The target is a CENP-V/GFA domain-containing protein from Dikarya, possibly a single domain of it.

Target sequence: MPKGSCLCGDIQYEYTGEPTLTALCHCNACQKWCGATSSSNLLLSRTQFKLVQGTPKTFEMPGDSGKINKRSFCGTCGSSLFGELELLPELIGIKAGTLDNGAADYGKVATEFYTEKRVGFCRAIDGAKQEPKFGN

Starting nanobody, numbered sequentially along the chain: QVQLVESGGGLVQAGGTLKLSCAASGSTSKIYDMAWYRQAPGKQRELVASIILGVIKHYADSVKGRFTISKDNAENTLYLRMNSLKPEDTAVYYCKASASSPYYSYDYWGQGTQVTVSS

Structure prediction before any mutation:
Amino acid sequence: MPKGSCLCGDIQYEYTGEPTLTALCHCNACQKWCGATSSSNLLLSRTQFKLVQGTPKTFEMPGDSGKINKRSFCGTCGSSLFGELELLPELIGIKAGTLDNGAADYGKVATEFYTEKRVGFCRAIDGAKQEPKFGN
Amino acid sequence: QVQLVESGGGLVQAGGTLKLSCAASGSTSKIYDMAWYRQAPGKQRELVASIILGVIKHYADSVKGRFTISKDNAENTLYLRMNSLKPEDTAVYYCKASASSPYYSYDYWGQGTQVTVSS
């Protein structure tokens, strides 16, 4: 049963089973929020996810679709933990970098989103579906 | 472990409408992406439309605005509603489903259904 936490340990979560989708997102919002070239995501059913300790802070803003994206993070250390898209209300997206004990290496990336924003020194992952945006 | 069966193809006059169906059966719970591809005689198979997680839709430029992809999750059935059909849309249409696992991506293909658009 994979477990995750923020950098300071105040917020802890766990999940069961396998993700519905594994994805990198290269959009500008993910780059800024994660402080990275992309976000690495496990999309889970909400029933697979359990917040075990602490209460994250949240930040909401519209995505390209006009639907709200809700980003949950640690108010003490700033770690970007998980996101929830109004467009996909039954799913929760874990930021894989917050997984413990090497579980950030979840194996295969199935899809890359916003590949039109991929930074020039990063290469496409072989075998991953390449989406220029989040649909069209 | 996933079987895909297309239906709804046929002969239609230019400007007409068809609705293709693709019934998925078997181990469908890990399917994250379904798509329609088409292949005209002498051409390579090309993406027509895809739908990720039942909601994220992508259309080829040549069909955007005319075709609509949708999925009925309760029946595990993928649809393609094709409006304003042109002779250039004549092809065999194939259903594709992609399933994820931690180490592998699995693609499944149907047998195809013929769509013929007459002038």

The structures and the effects on the binding interface described here were all computed, not measured.

## Trial 1: Tyr32Trp

Tyr32Trp, in CDR1 of the nanobody, produced tighter predicted binding than the starting design. The tyrosine had rested against the target's Leu21 and Ala110. Tryptophan kept both and also reached Thr111 and Lys129, so the larger ring probably covered more of this largely nonpolar patch. The variant became the reference, the design to beat.

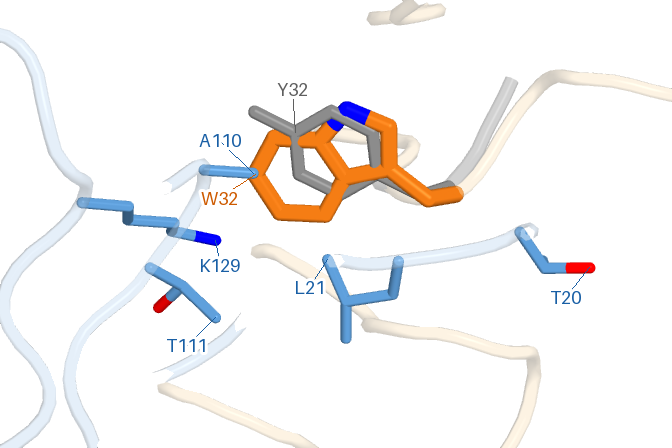
Tyr32Trp beside target Thr20, Leu21, Ala110, Thr111 and Lys129, with the old side chain gray, the new one orange and the target's residues blue. Only one of the repeated predictions is pictured each time, with dashes for its possible hydrogen bonds; only those that persist from model to model count as bonds in the text.

## Trial 2: His58Thr

Following His58Thr in CDR2, the nanobody was predicted to bind more tightly. Histidine had packed against and hydrogen-bonded to the target's Glu131 and Asn136, whereas threonine kept only a hydrogen bond to Glu131. The local contacts therefore did not explain the gain. Adjustments elsewhere may have contributed, since the binder's Lys30 formed a salt bridge with target Glu18 and its Lys64 settled against Asn136. Thr58 was carried forward.

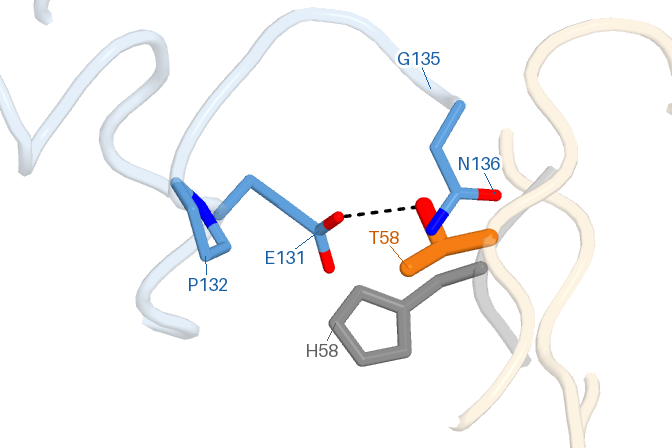
His58Thr with target Glu131, Pro132, Gly135 and Asn136.

## Trial 3: Thr58Arg and Ser105Asp

The variant with Thr58Arg in CDR2 and Ser105Asp in CDR3 showed essentially unchanged predicted binding. Arginine formed a salt bridge with the target's Glu131 and lay against Pro132 and Asn136, while the new aspartate paired with target Lys108, which serine had only grazed. However, the arginine also came close to the like charge of target Lys129, and the binder's Lys30 lost its salt bridge. Gains and costs may have cancelled, and the reference stayed.

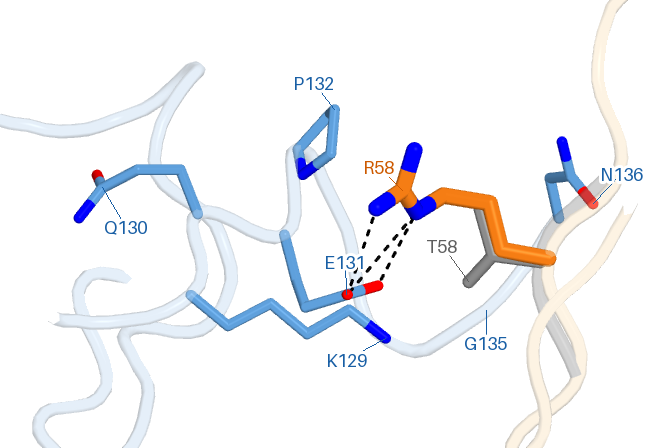
Thr58Arg among target Lys129, Glu131, Pro132 and Asn136.

## Trial 4: Ser50Leu and Tyr104Lys

Ser50Leu in CDR2 with Tyr104Lys in CDR3 seemed to hurt predicted binding badly, and the complex could not be modelled with confidence. Ser50 had hydrogen-bonded to the target's Lys129, which a bulkier, nonpolar leucine cannot do. Tyr104 had only brushed target Lys108, and a lysine there might have been repelled. Either mutation could have been responsible, and neither was kept.

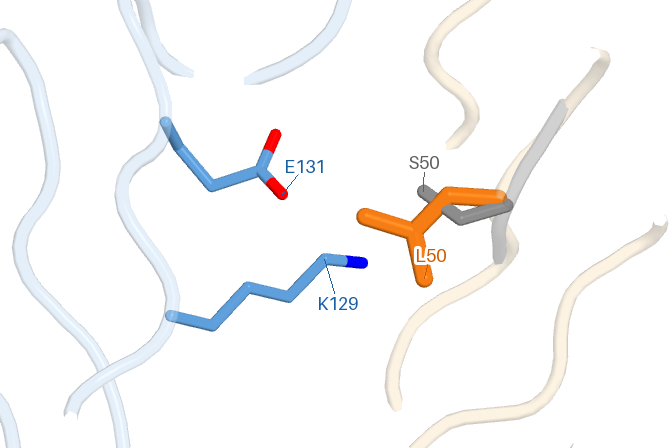
Ser50Leu, laid onto the reference's pose, with target Lys129 and Glu131.

## Trial 5: Tyr104Arg and Ser105Leu

Upon Tyr104Arg and Ser105Leu, both in CDR3, the complex was predicted to form about as readily as before. Arginine, like tyrosine, hardly met the target's Lys108, so a positive charge at this position was evidently tolerable. Leucine added packing against Lys108 and Ala110, but the binder's Val55 and Ile56 lost touch with target Leu87 and Phe113 respectively, perhaps offsetting it. The reference was unchanged.

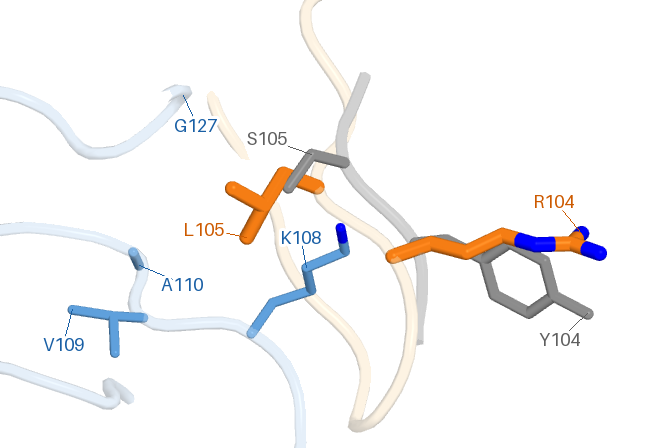
Tyr104Arg and Ser105Leu near target Lys108, Val109, Ala110 and Gly127.

## Trial 6: Ile52Leu, Tyr103Arg and Ser105Leu

Ile52Leu in CDR2, with Tyr103Arg and Ser105Leu in CDR3, left predicted binding about where it was. Leu52 stayed on the target's Phe113 but exchanged Glu131 for Phe134, and its neighbours shifted: binder Leu53 left target Leu21, Ile56 moved from Phe113 to Leu87, and Thr58 lost its hydrogen bond. Leu105 again lay against target Lys108 and Ala110, while Arg103 was as peripheral as the tyrosine. This looked like an even trade of contacts, and it was not adopted.

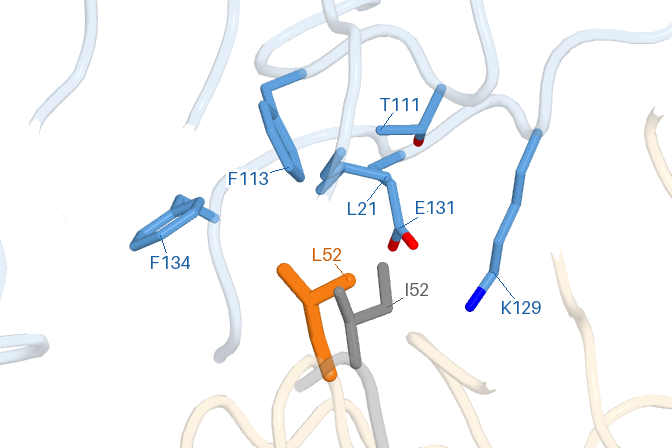
Ile52Leu with target Leu21, Phe113, Glu131 and Phe134.

## Trial 7: Asp33Asn, Ser100Tyr and Ser105Leu

With Asp33Asn in CDR1 and Ser100Tyr and Ser105Leu in CDR3, the nanobody was expected to bind far less tightly, and no reliable placement on the target emerged. Asparagine removed the charge that had paired with the target's Lys129, and tyrosine added bulk where serine had just skimmed target Ala110. Leu105 had been tolerated already. Without a trustworthy structure the cause remained open, and the reference stood.

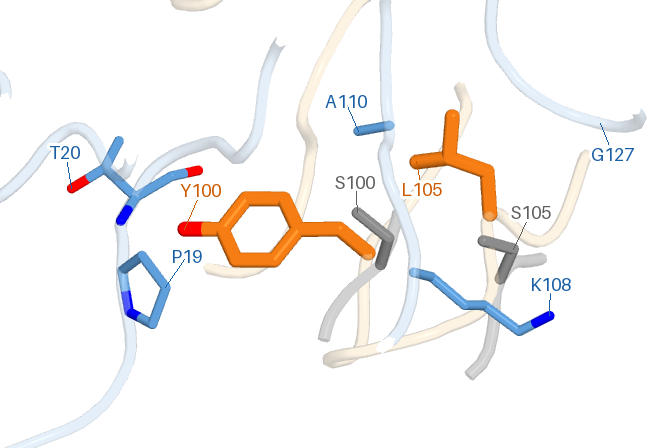
Ser100Tyr and Ser105Leu, laid onto the reference's pose, near target Pro19, Thr20, Lys108 and Ala110.

## Trial 8: Ile52Gln and Thr58Tyr

The Ile52Gln and Thr58Tyr variant, both changes lying in CDR2, showed much poorer predicted binding. Glutamine still touched the target's Phe113 and hydrogen-bonded to Glu131, where isoleucine had packed against both. Tyrosine gave up threonine's hydrogen bond to Glu131 and leaned on Asn136 instead. Placing a polar amide against an aromatic ring may have been costly, though the tyrosine could equally have mattered. Both were dropped.

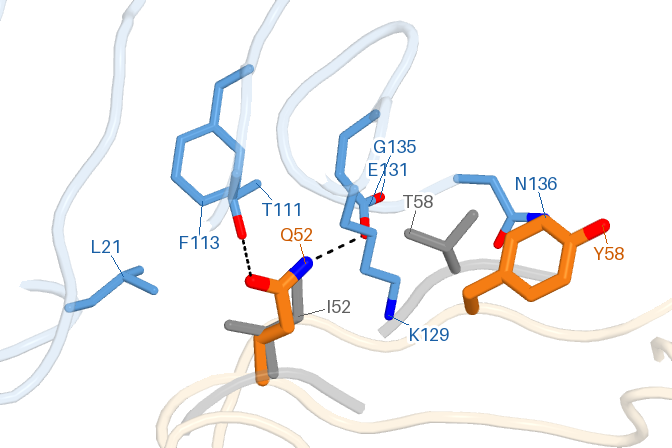
Ile52Gln and Thr58Tyr with target Phe113, Glu131 and Asn136.

## Trial 9: Pro102Arg, Tyr104Glu and Ser105Leu

Pro102Arg, Tyr104Glu and Ser105Leu, all in CDR3, together seemed to help predicted binding. Arg102 kept the backbone hydrogen bond to the target's Lys108 but lost proline's packing on Glu18. Glu104 barely reached Lys108, though its charge was complementary. Leu105 lay against target Lys108 and Ala110 and now Gly127 as well. Since this leucine had brought no net gain in earlier combinations, its new neighbours may have helped it seat. All three entered the reference.

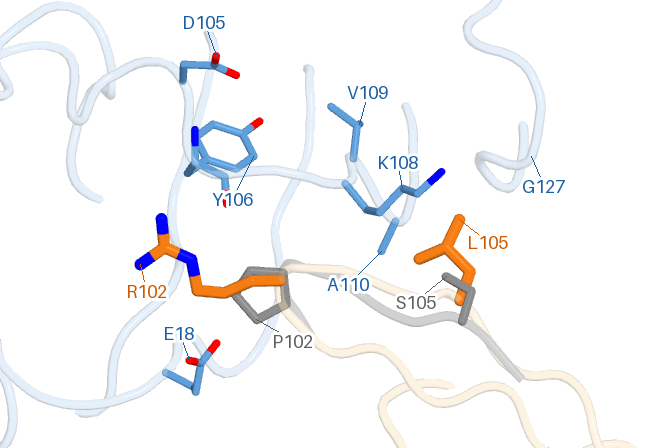
Pro102Arg and Ser105Leu with target Glu18, Lys108, Ala110 and Gly127.

## Trial 10: Trp32Leu

Upon Trp32Leu in CDR1, the modelled complex formed far less readily. Leucine held on to the target's Leu21 but fell short of Ala110, Thr111 and Lys129, and binder Ser50 also lost its hydrogen bond to Lys129. Taken with the tyrosine result, this suggested that hydrophobicity alone was insufficient and that the site needed a broad ring. Trp32 was retained.

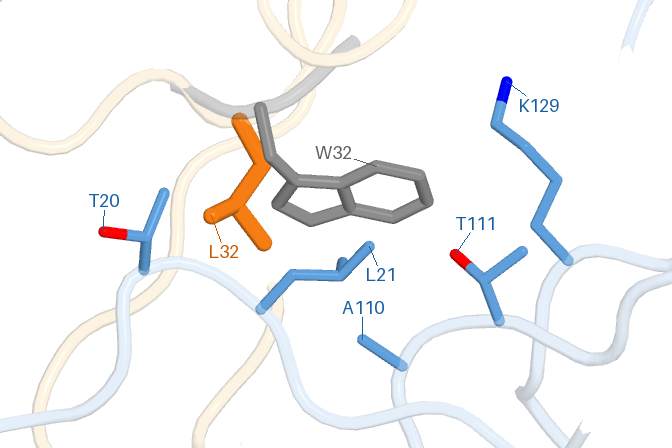
Trp32Leu against target Leu21, Ala110, Thr111 and Lys129.

## Trial 11: Ile52Val, Ile56Asn and Tyr103Arg

Ile52Val and Ile56Asn in CDR2, with Tyr103Arg in CDR3, produced much weaker predicted binding. Valine stayed on the target's Phe113, trading Glu131 for Lys129, and Arg103 remained marginal. Asn56 still touched target Phe134 and added hydrogen bonds to Glu131 and the backbone of Lys133 and Gly135. Meanwhile the binder's Lys57 and Tyr59 lost their backbone hydrogen bonds to target Asn136. The new polar contacts may have come at the cost of anchoring the target's C-terminal tail. None of the mutations was kept.

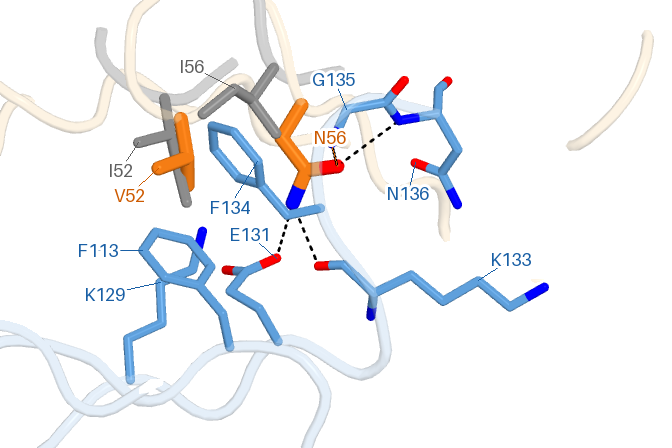
Ile52Val and Ile56Asn with target Phe113, Glu131, Phe134 and Asn136.

## Trial 12: Ser100Tyr and Tyr103Arg

Following Ser100Tyr and Tyr103Arg in CDR3, the nanobody was predicted to grip the target more tightly. Both positions had scarcely been in contact. Tyr100 now packed against the target's Pro19 and Thr22 and hydrogen-bonded to the backbone of Tyr106. Arg103 formed a salt bridge with target Asp105, bonded to its backbone, lay along Tyr106 and Gly107, and took over the backbone bond to Lys108 from binder Arg102. It had made none of these contacts in earlier trials, so Tyr100 may have helped position the loop. The pair was carried forward.

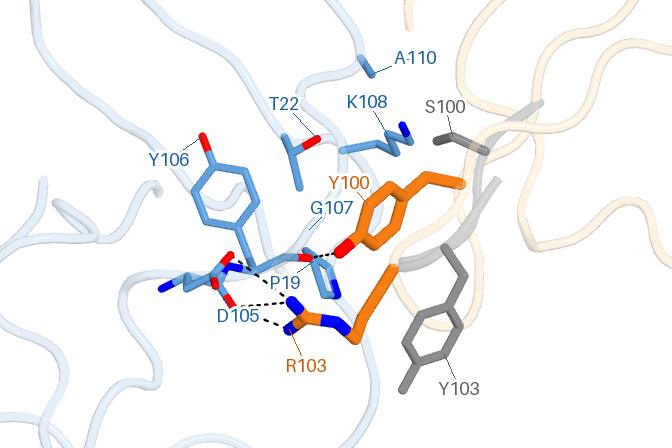
Ser100Tyr and Tyr103Arg with target Pro19, Thr22, Asp105, Tyr106 and Lys108.

## Trial 13: Ser101Arg

The Ser101Arg variant, altered in CDR3, showed much the same predicted binding. Like serine, arginine only grazed the target's Glu18 and formed no salt bridge. An opposite charge nearby was apparently not enough without suitable geometry, and the reference kept Ser101.

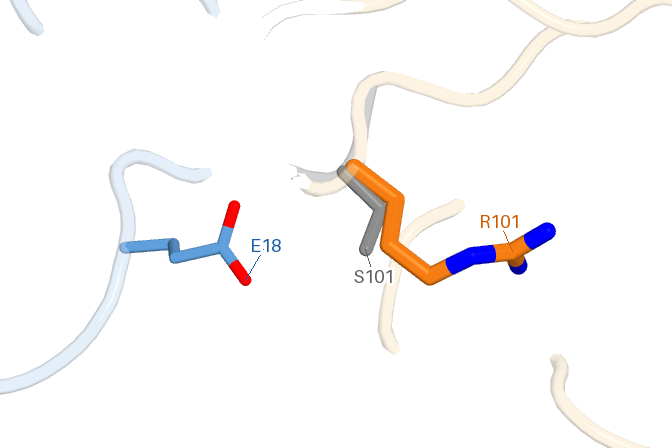
Ser101Arg near target Glu18.

## Trial 14: Asp33Asn

Asp33Asn in CDR1 seemed to matter little for predicted binding. Asparagine lost the salt bridge to the target's Lys129 but still packed against it, suggesting that the charge was dispensable here. Each mutation from trial 7 had now been tolerated in another setting, so that result probably depended on the combination or its background. Asp33 stayed.

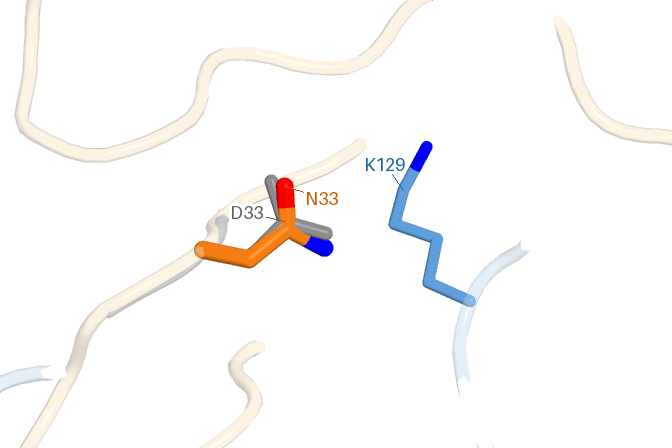
Asp33Asn beside target Lys129.

## Trial 15: Ile52Val and Tyr100Lys

Upon Ile52Val in CDR2 and Tyr100Lys in CDR3, the complex was predicted to form less readily. The shorter valine barely reached the target's Phe113 and Glu131, and binder Thr58 lost its hydrogen bond. Lysine kept target Thr22 but not Pro19 or the bond to Tyr106. Binder Arg103 also lost its packing on Tyr106 and its backbone bond to Lys108, consistent with Tyr100 supporting it. Both loops loosened, so the cost could not be pinned on either mutation, and the reference held.

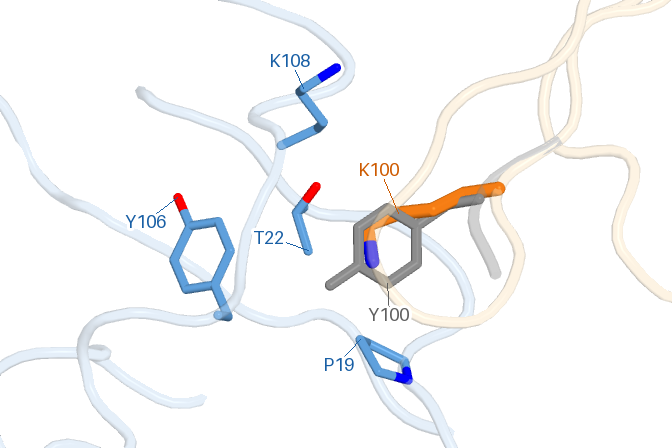
Tyr100Lys with target Pro19, Thr22, Tyr106 and Lys108.

## Trial 16: Ile56Gly and Arg102Pro

Ile56Gly in CDR2 with Arg102Pro in CDR3 gave far weaker predicted binding. Glycine removed the side chain that had packed against the target's Phe113 and Phe134. Proline replaced a backbone hydrogen bond to target Glu18 with packing and regained the backbone bond to Lys108, while binder Thr58 and Tyr100 lost their hydrogen bonds. Earlier references had accommodated Pro102, making the missing isoleucine the likelier cause, although it was not tested alone. Neither mutation was kept.

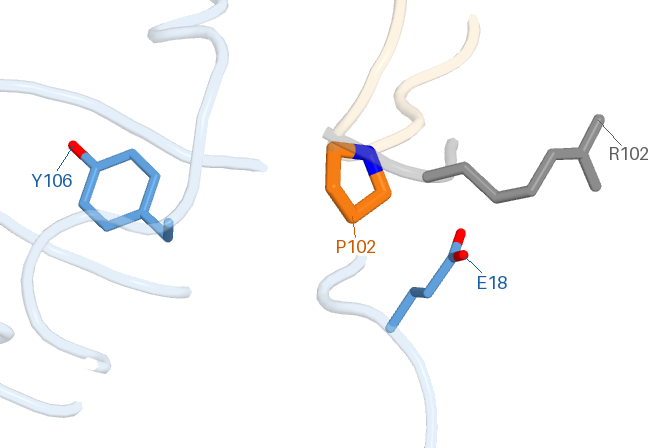
Arg102Pro near target Glu18 and Tyr106.

## The resulting design

The best design overall came from trial 12 and carried Tyr32Trp, His58Thr, Ser100Tyr, Pro102Arg, Tyr103Arg, Tyr104Glu and Ser105Leu. It was predicted to bind far better than the starting nanobody, with a confidently modelled interface.

Final sequence: QVQLVESGGGLVQAGGTLKLSCAASGSTSKIWDMAWYRQAPGKQRELVASIILGVIKTYADSVKGRFTISKDNAENTLYLRMNSLKPEDTAVYYCKASAYSRRELYDYWGQGTQVTVSS

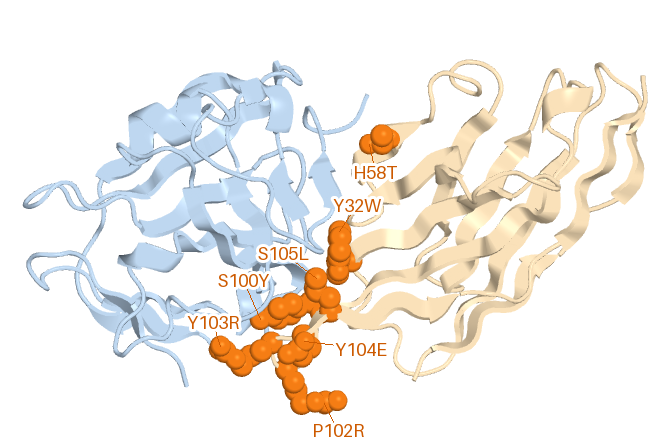
The whole final complex, with the target pale blue, the binder pale orange and the side chains that differ from the start as orange spheres.

## What the target wants

The predictions most clearly favored a large aromatic at binder position 32, with tryptophan spanning the target's Leu21, Ala110, Thr111 and Lys129. In CDR2 they favored hydrophobic side chains: Ile52 and Ile56 against target Phe113 and Phe134, with Leu53 and Val55 on the neighbouring leucines. Small polar residues suited the charged target positions, Ser50 at Lys129 and Thr58 at Glu131, while the backbone of binder Lys57 and Tyr59 held target Asn136.

In CDR3 the favored residues came in groups. Tyr100 against target Pro19 and Thr22 went with Arg103 along the target loop from Asp105 to Lys108. Leu105 against target Lys108 and Ala110 went with Arg102 and Glu104.

The predictions argued against shrinking binder position 32 and, less directly because other mutations came along, against smaller or polar residues at 52 and 56 or a bulky nonpolar one at 50. Extra salt bridges or hydrogen bonds were no guarantee of improvement, and the better designs added contacts while largely preserving the existing packing and backbone bonds.